A tryptophan on one of the target's strands lies at the centre of this site, with much of the nanobody's CDR2 gathered around it. The target is a YwqK family antitoxin from a Verrucomicrobiota toxin-antitoxin system. Every structure and binding outcome here comes from prediction, and nothing has been measured.

Target sequence: MKSLLVFFLMTSLPLLGAETKEVAIKSLQKRGEAGKQRHYLPDQNTPFTGKAVAYWHGGQKMTEISYKDGKRDGTKFHWYETGGKLSEINYKDGKHHGPLIAWNEFGQLRRKGTHVDGQMDGIWRNWYKGGQKENEATYIDGLMGTAIVWTPAGERCPETKVEDGNGIMVRYTEGGWPWLRITYRHGKMTGWRHFPPPPEEKSGPGEVTSVSPPPFQPFRLYCSSISLRPLRRL

Starting nanobody (VHH): QLQLVESGGGLVQAGGSMRLSCAASRNIENYLMGWHRQAPGKQRELVAKIFGDVPNYADSVKGRFTISRDNTKNTVYLQMNSLKVEDTAVYYCAADKLFDKYEYWGQGTQVTVSS

Here is the predicted structure of the unmutated complex.
Amino acid sequence: MKSLLVFFLMTSLPLLGAETKEVAIKSLQKRGEAGKQRHYLPDQNTPFTGKAVAYWHGGQKMTEISYKDGKRDGTKFHWYETGGKLSEINYKDGKHHGPLIAWNEFGQLRRKGTHVDGQMDGIWRNWYKGGQKENEATYIDGLMGTAIVWTPAGERCPETKVEDGNGIMVRYTEGGWPWLRITYRHGKMTGWRHFPPPPEEKSGPGEVTSVSPPPFQPFRLYCSSISLRPLRRL
Amino acid sequence: QLQLVESGGGLVQAGGSMRLSCAASRNIENYLMGWHRQAPGKQRELVAKIFGDVPNYADSVKGRFTISRDNTKNTVYLQMNSLKVEDTAVYYCAADKLFDKYEYWGQGTQVTVSS
């Protein structure tokens, strides 16, 4: 009897860990038939449960995704390189489920809403920088019912009218110019038009509304600056 | 700042197919994403744009090209079918966002269609 107890204890203790595994996102593999795929670690036959992470160059966590039995389950976090939170997105059984919250790089709310079983549900809100509400829309089973839009100056957009999932939503830039005119039918976006660029006049002291790439020196010069202070050299 | 990296360009025979990809450094859900191209000696022109899952196309590519996006990968695609010699150009990925004061551009990828 005593030798069986020692044998039992020797076989069980060193092999069990209770800690949540944390792995690099790029190490996970999708396996299985389309529509039934799960995530696995390379040499394992059991679907992954734990956290998958990625980091900015400076060591700040960029992304953390929670998995259960090879599917996203729990909260996905995303951070700015400066360490501020960018988003929190909730999943259940591989689908969006629960709160979605996003912030700008100054820690102000940017977007907030809820999913149910993969679908947008209830009230969804977006904000401009500085806290002015940009839009407020209702959803039922992923279909837009109503929408309200404000300009950055806080004025109600008169062209925005969505009723029973049908109508027009106009969205604005931070500078207060109309950007997109979006058409909804039966709760779904069915079309859009891009407004012309704003007139070439100063919109306010020192503000720039867009930057075009150089004709023959594209984004490469901008991207070759790995410095955290790219504007210092401009 | 949003960074865009194109891939998938190269040499292809006329009548062939090619898929371009544009990987973004952050979530692109609320961006107006697009592809532009510039042929030698010509002005840059719009090829396709997408907002949400709704695409718009230039007349010269309608029916042959398909723009799509995968927000889980922060990637935009341009599937090019029935390619013609006149499709030869540098193709650029572009992004425009409601709350940013900048348009963002990739470095471009060369597509060459041989007869």

Residues are numbered sequentially along each chain, not by an antibody scheme. At the start, that tryptophan, target Trp192, meets binder Leu32 in CDR1 and Lys49, Phe51, Val54 and Asn56 in CDR2. In CDR3, Asp96 and Leu98 lie against target Trp179, while Phe99 reaches target Arg110, Tyr128, Glu134 and Glu174. All swaps are in the nanobody, and each variant is built on the current lead, initially this starting design.

The first variant is Leu32→Ile/Phe51→Leu. Both original residues touch target Trp179 and Trp192, with Leu32 also reaching His194 and Phe51 reaching Leu180 and Met189. Predicted binding is weaker, and no reliable pose emerges. Reshaping both hydrophobic side chains at once may loosen the fit around the tryptophans.

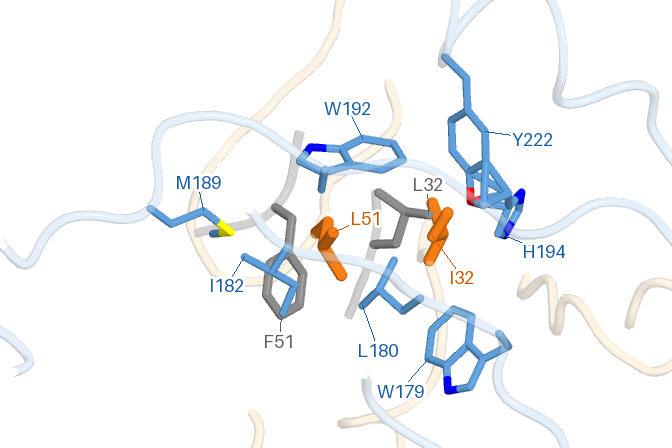
Leu32→Ile/Phe51→Leu near target Trp179, Trp192 and His194, with old side chains gray, new ones orange and target residues blue. The close-ups each come from a single predicted structure, whose polar contacts are dashed; some don't hold up in repeat predictions, and the text doesn't count them.

Asn56→Val/Asp96→Ser changes residues that hydrogen-bond to the target, Asn56 to the backbone of Trp192 and Asp96 to Trp179. Computed binding goes down, and the binder's placement is uncertain. Valine's side chain cannot hydrogen-bond and serine may not reach far enough, so either could be responsible.

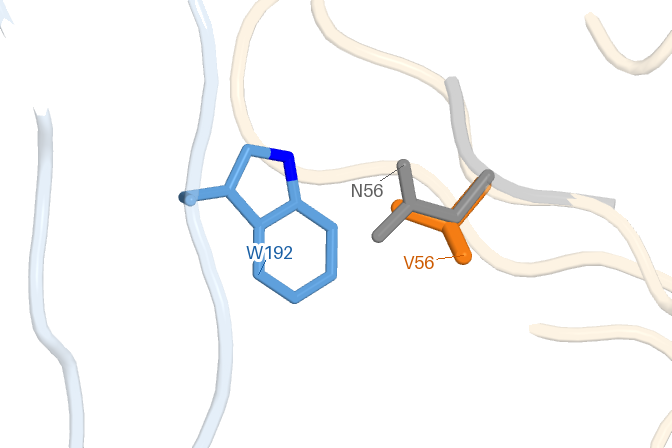
Asn56→Val beside target Trp192.

In Glu29→Gln/Asp96→Gly, a CDR1 residue with no consistent target contact changes along with the aspartate bonded to target Trp179. Predicted binding is weaker, with no dependable pose. Losing the aspartate's bond is the simpler explanation, though the swaps are not tested separately.

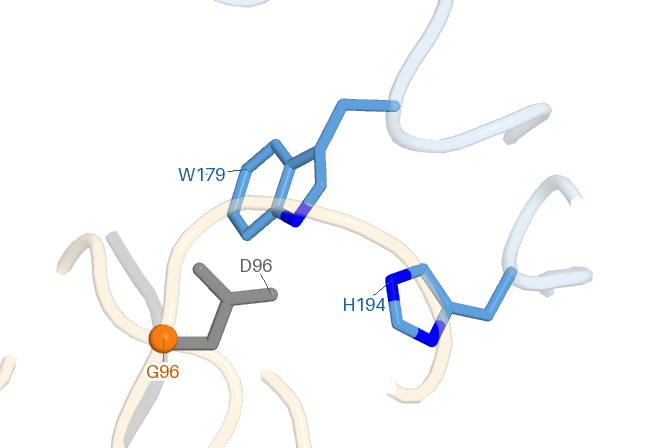
Asp96→Gly overlaid on the lead's pose, near target Trp179 and His194.

Asp96→Ile/Asp100→Ser alters the same partner of target Trp179 and a CDR3 aspartate that makes no lasting contact. Computed binding goes down, and the complex is poorly defined. Isoleucine offers bulk but no polar group, which suggests that position 96 needs a hydrogen-bond acceptor.

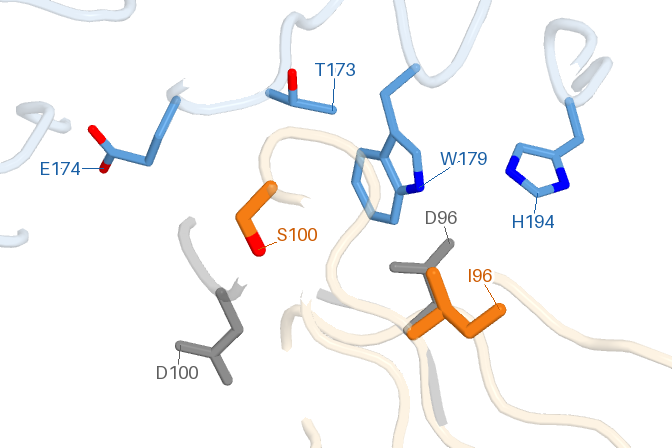
Asp96→Ile/Asp100→Ser overlaid on the lead's pose, with target Thr173, Glu174, Trp179 and His194.

Next comes Val54→Glu/Asp100→Asn. Unlike Asp100, Val54 is firmly in the interface, resting on target Met189, Thr190 and Trp192 and bonding to Trp192 through its backbone. The result is weaker predicted binding and no settled pose. A charged side chain probably suits this largely nonpolar patch poorly.

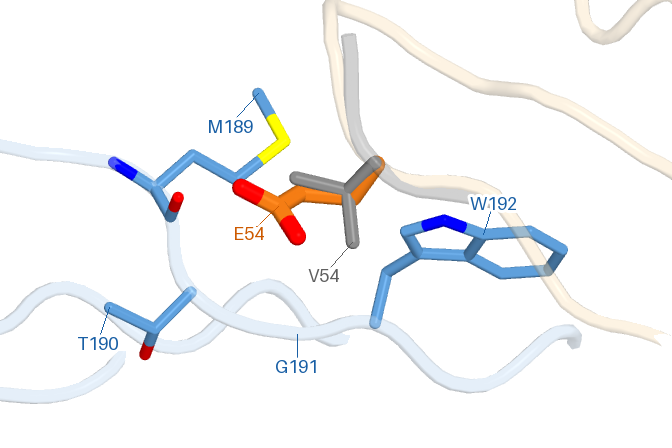
Val54→Glu overlaid on the lead's pose, along target Met189 to Trp192.

Asp96→Glu/Lys97→Gly lengthens the acid bonded to target Trp179 and removes a side chain that only grazes that ring. Predicted binding is stronger, and this variant becomes the current lead. The pose shifts: Glu96 now hydrogen-bonds to target His194, and binder Phe99 leaves target Glu134 and Glu174. The longer acid's reach may help, as may glycine's backbone freedom, but their effects cannot be separated.

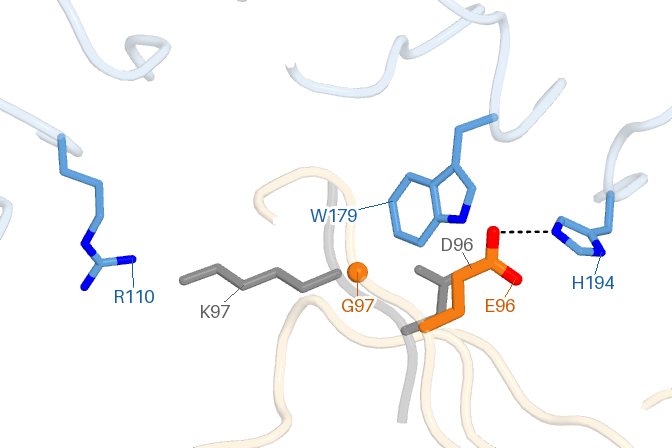
Asp96→Glu/Lys97→Gly with target Arg110, Trp179 and His194.

Leu32→Thr/Val54→Ser acts on both aliphatic neighbours of target Trp192. In this lead, Leu32 also touches target His194, and Val54 still covers target Met189 and Thr190. Computed binding goes down sharply, leaving no trustworthy pose. Smaller, polar side chains likely give up hydrophobic packing around the tryptophan.

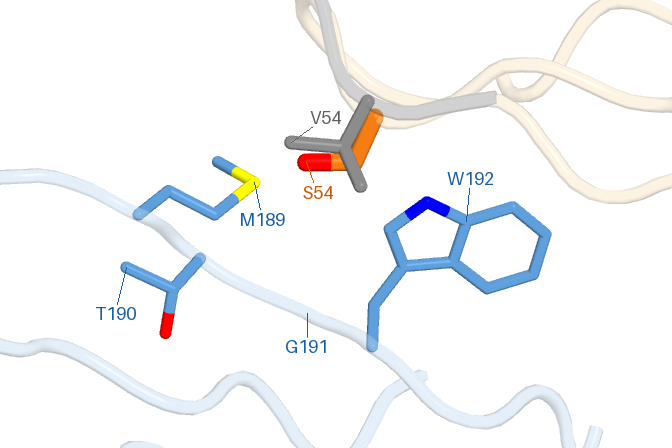
Val54→Ser overlaid on the lead's pose, beside target Met189, Thr190 and Trp192.

The same neighbours of target Trp192 change in Leu32→Gln/Val54→Leu. Predicted binding is far weaker, and the binder cannot be placed with confidence. Position 54 stays hydrophobic here, so the cost may come from polarity at 32, from leucine's size and shape at 54, or from both.

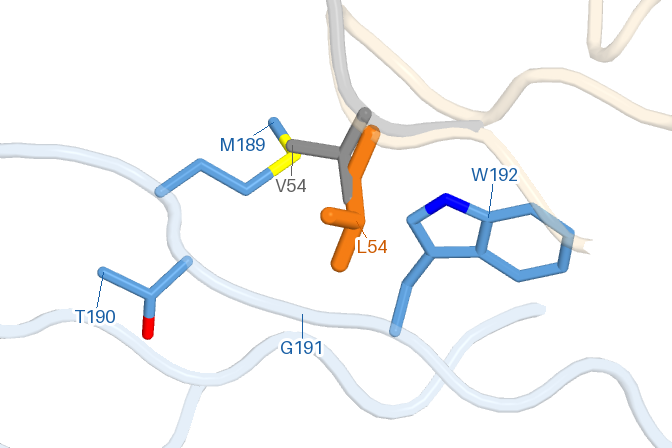
Val54→Leu overlaid on the lead's pose, along target Met189 to Trp192.

Phe51→Leu/Leu98→Pro replaces the ring lying among target Trp179, Leu180, Met189 and Trp192, and the leucine against target Arg171 and Trp179. Computed binding is essentially unchanged, so the lead stays. In a shifted pose, Leu51 trades target Trp179 for Ile182, while Pro98 meets target Thr173 and Trp179 and forms a backbone hydrogen bond with Glu174. Binder Asp100 gains a salt bridge to target Lys129, and binder Tyr102 reaches target Thr173 and Pro197, but Val54 loses target Thr190. Gains and losses may simply cancel.

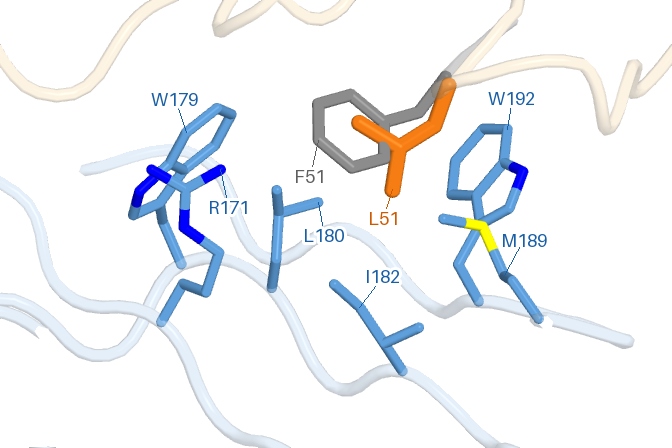
Phe51→Leu among target Trp179, Leu180, Ile182, Met189 and Trp192.

Leu98→Arg/Phe99→Thr changes the leucine on target Arg171 and Trp179 and the phenylalanine on target Arg110. Computed binding goes up, making this the current lead. The pose adjusts, and Arg98 forms salt bridges with target Glu134 and Glu174, lies against Trp179, and bonds to the backbones of Trp127 and Glu174. Thr99 only brushes target Thr173. Pairing with the acids plausibly outweighs repulsion from nearby target Arg171, although removing the phenylalanine could also contribute.

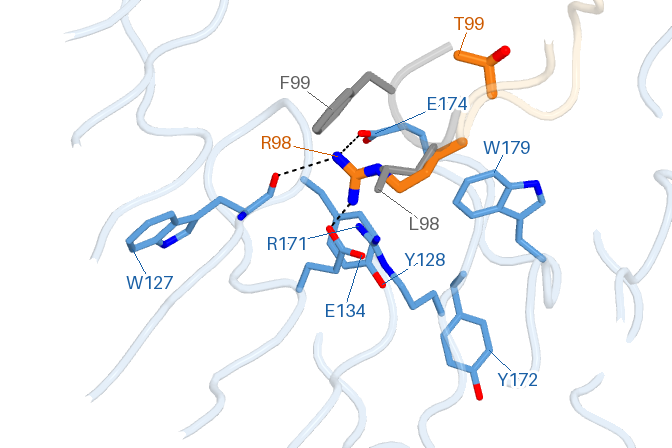
Leu98→Arg/Phe99→Thr with target Trp127, Glu134, Arg171, Glu174 and Trp179.

In Phe51→Val/Asp100→Lys, the outgoing ring contacts target Trp179, Leu180, Met189 and Trp192, while the aspartate skims target Thr173 and Gly175. Predicted binding is much weaker, with no reliable pose. Valine may be too short for a patch that leucine can still reach, and the charge reversal may add its own cost.

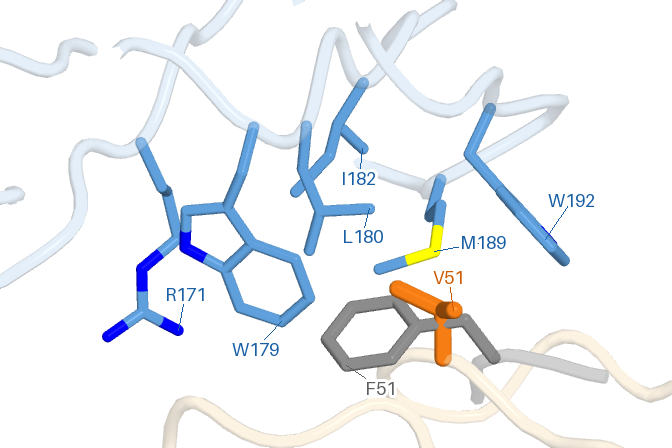
Phe51→Val with target Trp179, Leu180, Ile182, Met189 and Trp192.

Asn56→Ile/Gly97→Phe replaces an asparagine resting on target Trp192 and a glycine in faint contact with target Trp179. Computed binding goes down steeply, and the pose is uncertain. The contacts offer little explanation, though a bulky ring in place of glycine could distort CDR3.

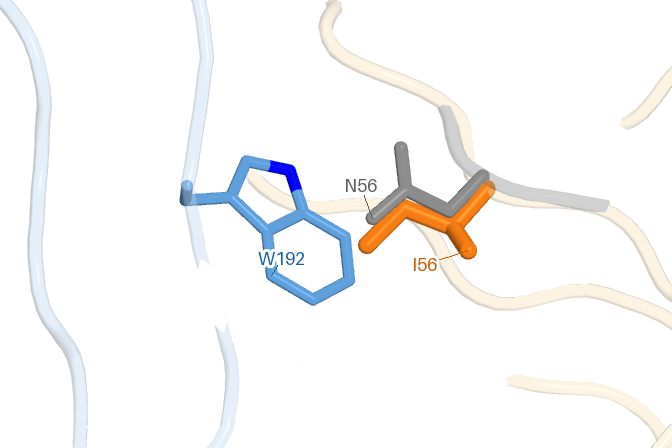
Asn56→Ile overlaid on the lead's pose, next to target Trp192.

Lys49→Gly/Ile50→Trp changes adjacent CDR2 residues. Lys49 lies along target Trp192 and hydrogen-bonds to His194, whereas Ile50 hardly reaches Trp192. Predicted binding is far weaker. The nanobody adopts a different pose in which both new residues merely graze target Trp192, so the added ring apparently cannot replace what the lysine supplies.

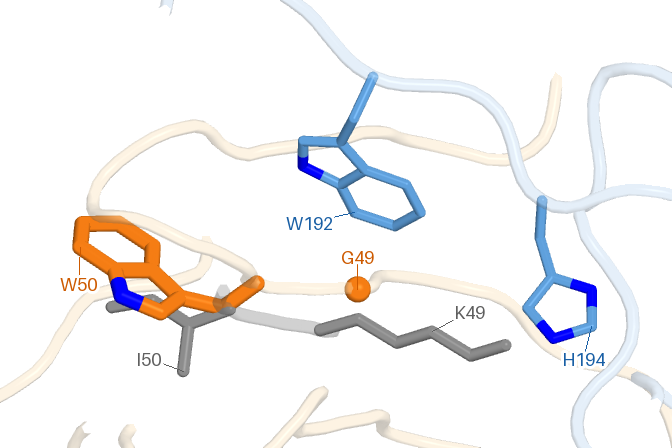
Lys49→Gly/Ile50→Trp near target Trp192 and His194.

Glu96→Val/Arg98→Leu exchanges charged residues for hydrophobic ones. In the current lead, Glu96 hydrogen-bonds to target Trp179 and His194, and Arg98 pairs with target Glu134 and Glu174. Computed binding goes down. As the pose shifts, Val96 touches the same rings without bonding to them, and Leu98 makes only glancing contacts. Lost polar interactions are the likely cost.

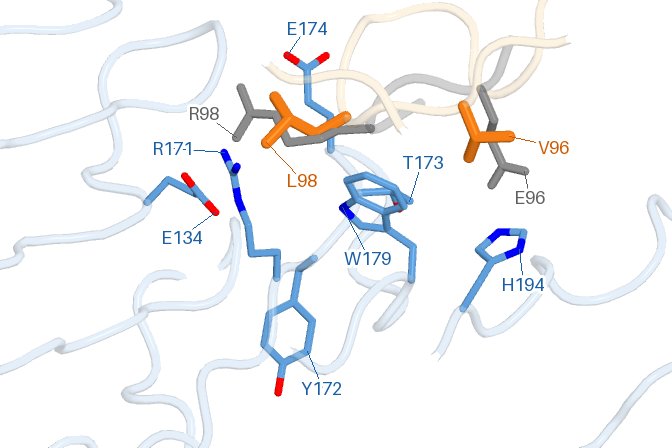
Glu96→Val/Arg98→Leu with target Glu134, Arg171, Glu174, Trp179 and His194.

Glu96→Leu/Arg98→Leu replaces the same hydrogen-bonding glutamate and salt-bridging arginine. This time predicted binding is much weaker than the lead's. The pose moves, with Leu96 on target His194, Leu98 on target Tyr128 and Trp179, and binder Leu32 regaining Trp179. Only position 96 differs from the previous variant, so leucine fares worse there than valine, perhaps because its bulk fits awkwardly between the rings.

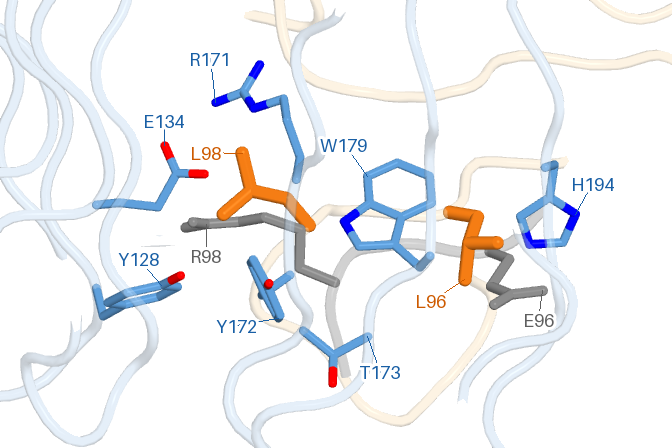
Glu96→Leu/Arg98→Leu with target Tyr128, Glu134, Arg171, Trp179 and His194.

Phe51→Leu/Arg98→Leu changes the ring spanning target Trp179, Leu180, Met189 and Trp192, together with the arginine paired to target Glu134 and Glu174. Predicted binding is stronger, and the variant takes over as the current lead. The pose is different: Leu51 sits against target Ile182, Met189 and Trp192, while Leu98 rests on target Trp179 and bonds through its backbone to Arg171. Both swaps appear earlier in variants that bring no gain, so the benefit probably depends on their combination and the new pose, with Glu96 retained.

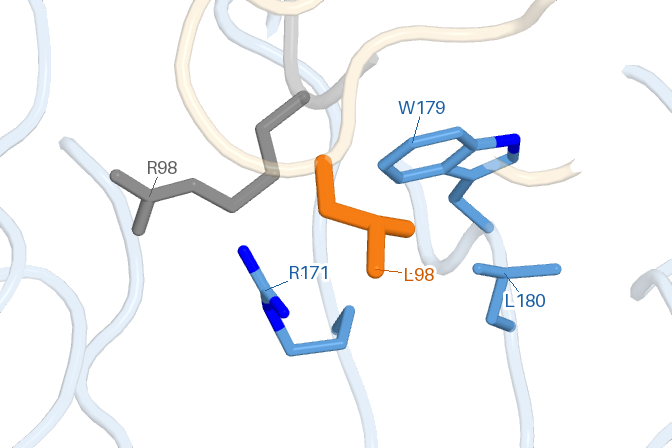
Arg98→Leu near target Arg171, Trp179 and Leu180, with the earlier binder overlaid on the variant's pose.

Glu96→Arg/Gly97→Arg replaces the acid bonded to target Trp179 and His194 and the glycine just touching Trp179. Computed binding goes down by a wide margin, and no clear pose remains. The arginines probably crowd the loop while removing its acceptor, and they may be repelled by target Arg111.

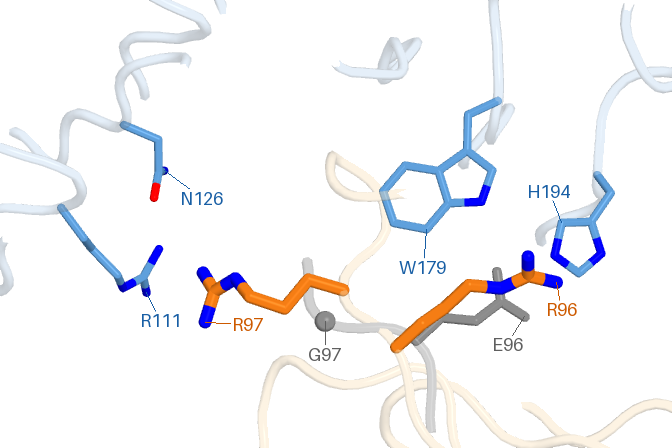
Glu96→Arg/Gly97→Arg overlaid on the lead's pose, with target Arg111, Asn126, Trp179 and His194.

The best design overall is the Phe51→Leu/Arg98→Leu variant, with a confidently modelled interface and far stronger predicted binding than the start. Its net changes are Phe51→Leu/Asp96→Glu/Lys97→Gly/Phe99→Thr, since position 98 has returned to leucine.

Final sequence: QLQLVESGGGLVQAGGSMRLSCAASRNIENYLMGWHRQAPGKQRELVAKILGDVPNYADSVKGRFTISRDNTKNTVYLQMNSLKVEDTAVYYCAAEGLTDKYEYWGQGTQVTVSS

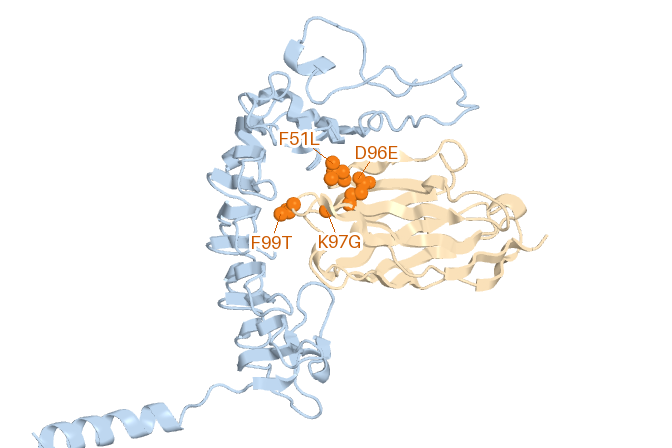
The final complex, with the target pale blue, the binder pale orange and side chains that differ from the start as orange spheres.

The predictions favor a binder that encloses target Trp192 and also engages Trp179 and His194. Around Trp192, they favor hydrophobic side chains of moderate size: binder Leu32, Val54, and leucine or phenylalanine at 51, with leucine in the best combination. Binder Lys49 adds packing against target Trp192 and His194, while Asn56 and the backbone of Val54 hydrogen-bond to Trp192.

In CDR3, the preferred arrangement is glutamate at 96, bonded to target Trp179 and His194, followed by glycine. Position 98 can work as arginine reaching the target's acids or as leucine on Trp179, depending on the pose. In the best model, binder Lys101 supplies the salt bridge to target Glu134, Thr99 meets target Arg110 and Arg111, and binder Tyr102 hydrogen-bonds to target Glu105.

The predictions disfavor polar residues at 32 or 54, valine at 51, branched hydrophobic residues at 56, loss of Lys49, a non-acidic residue at 96 and bulk at 97. Because swaps come in pairs, most of these cautions are inferences, and the case for an acid at 96 has the broadest support.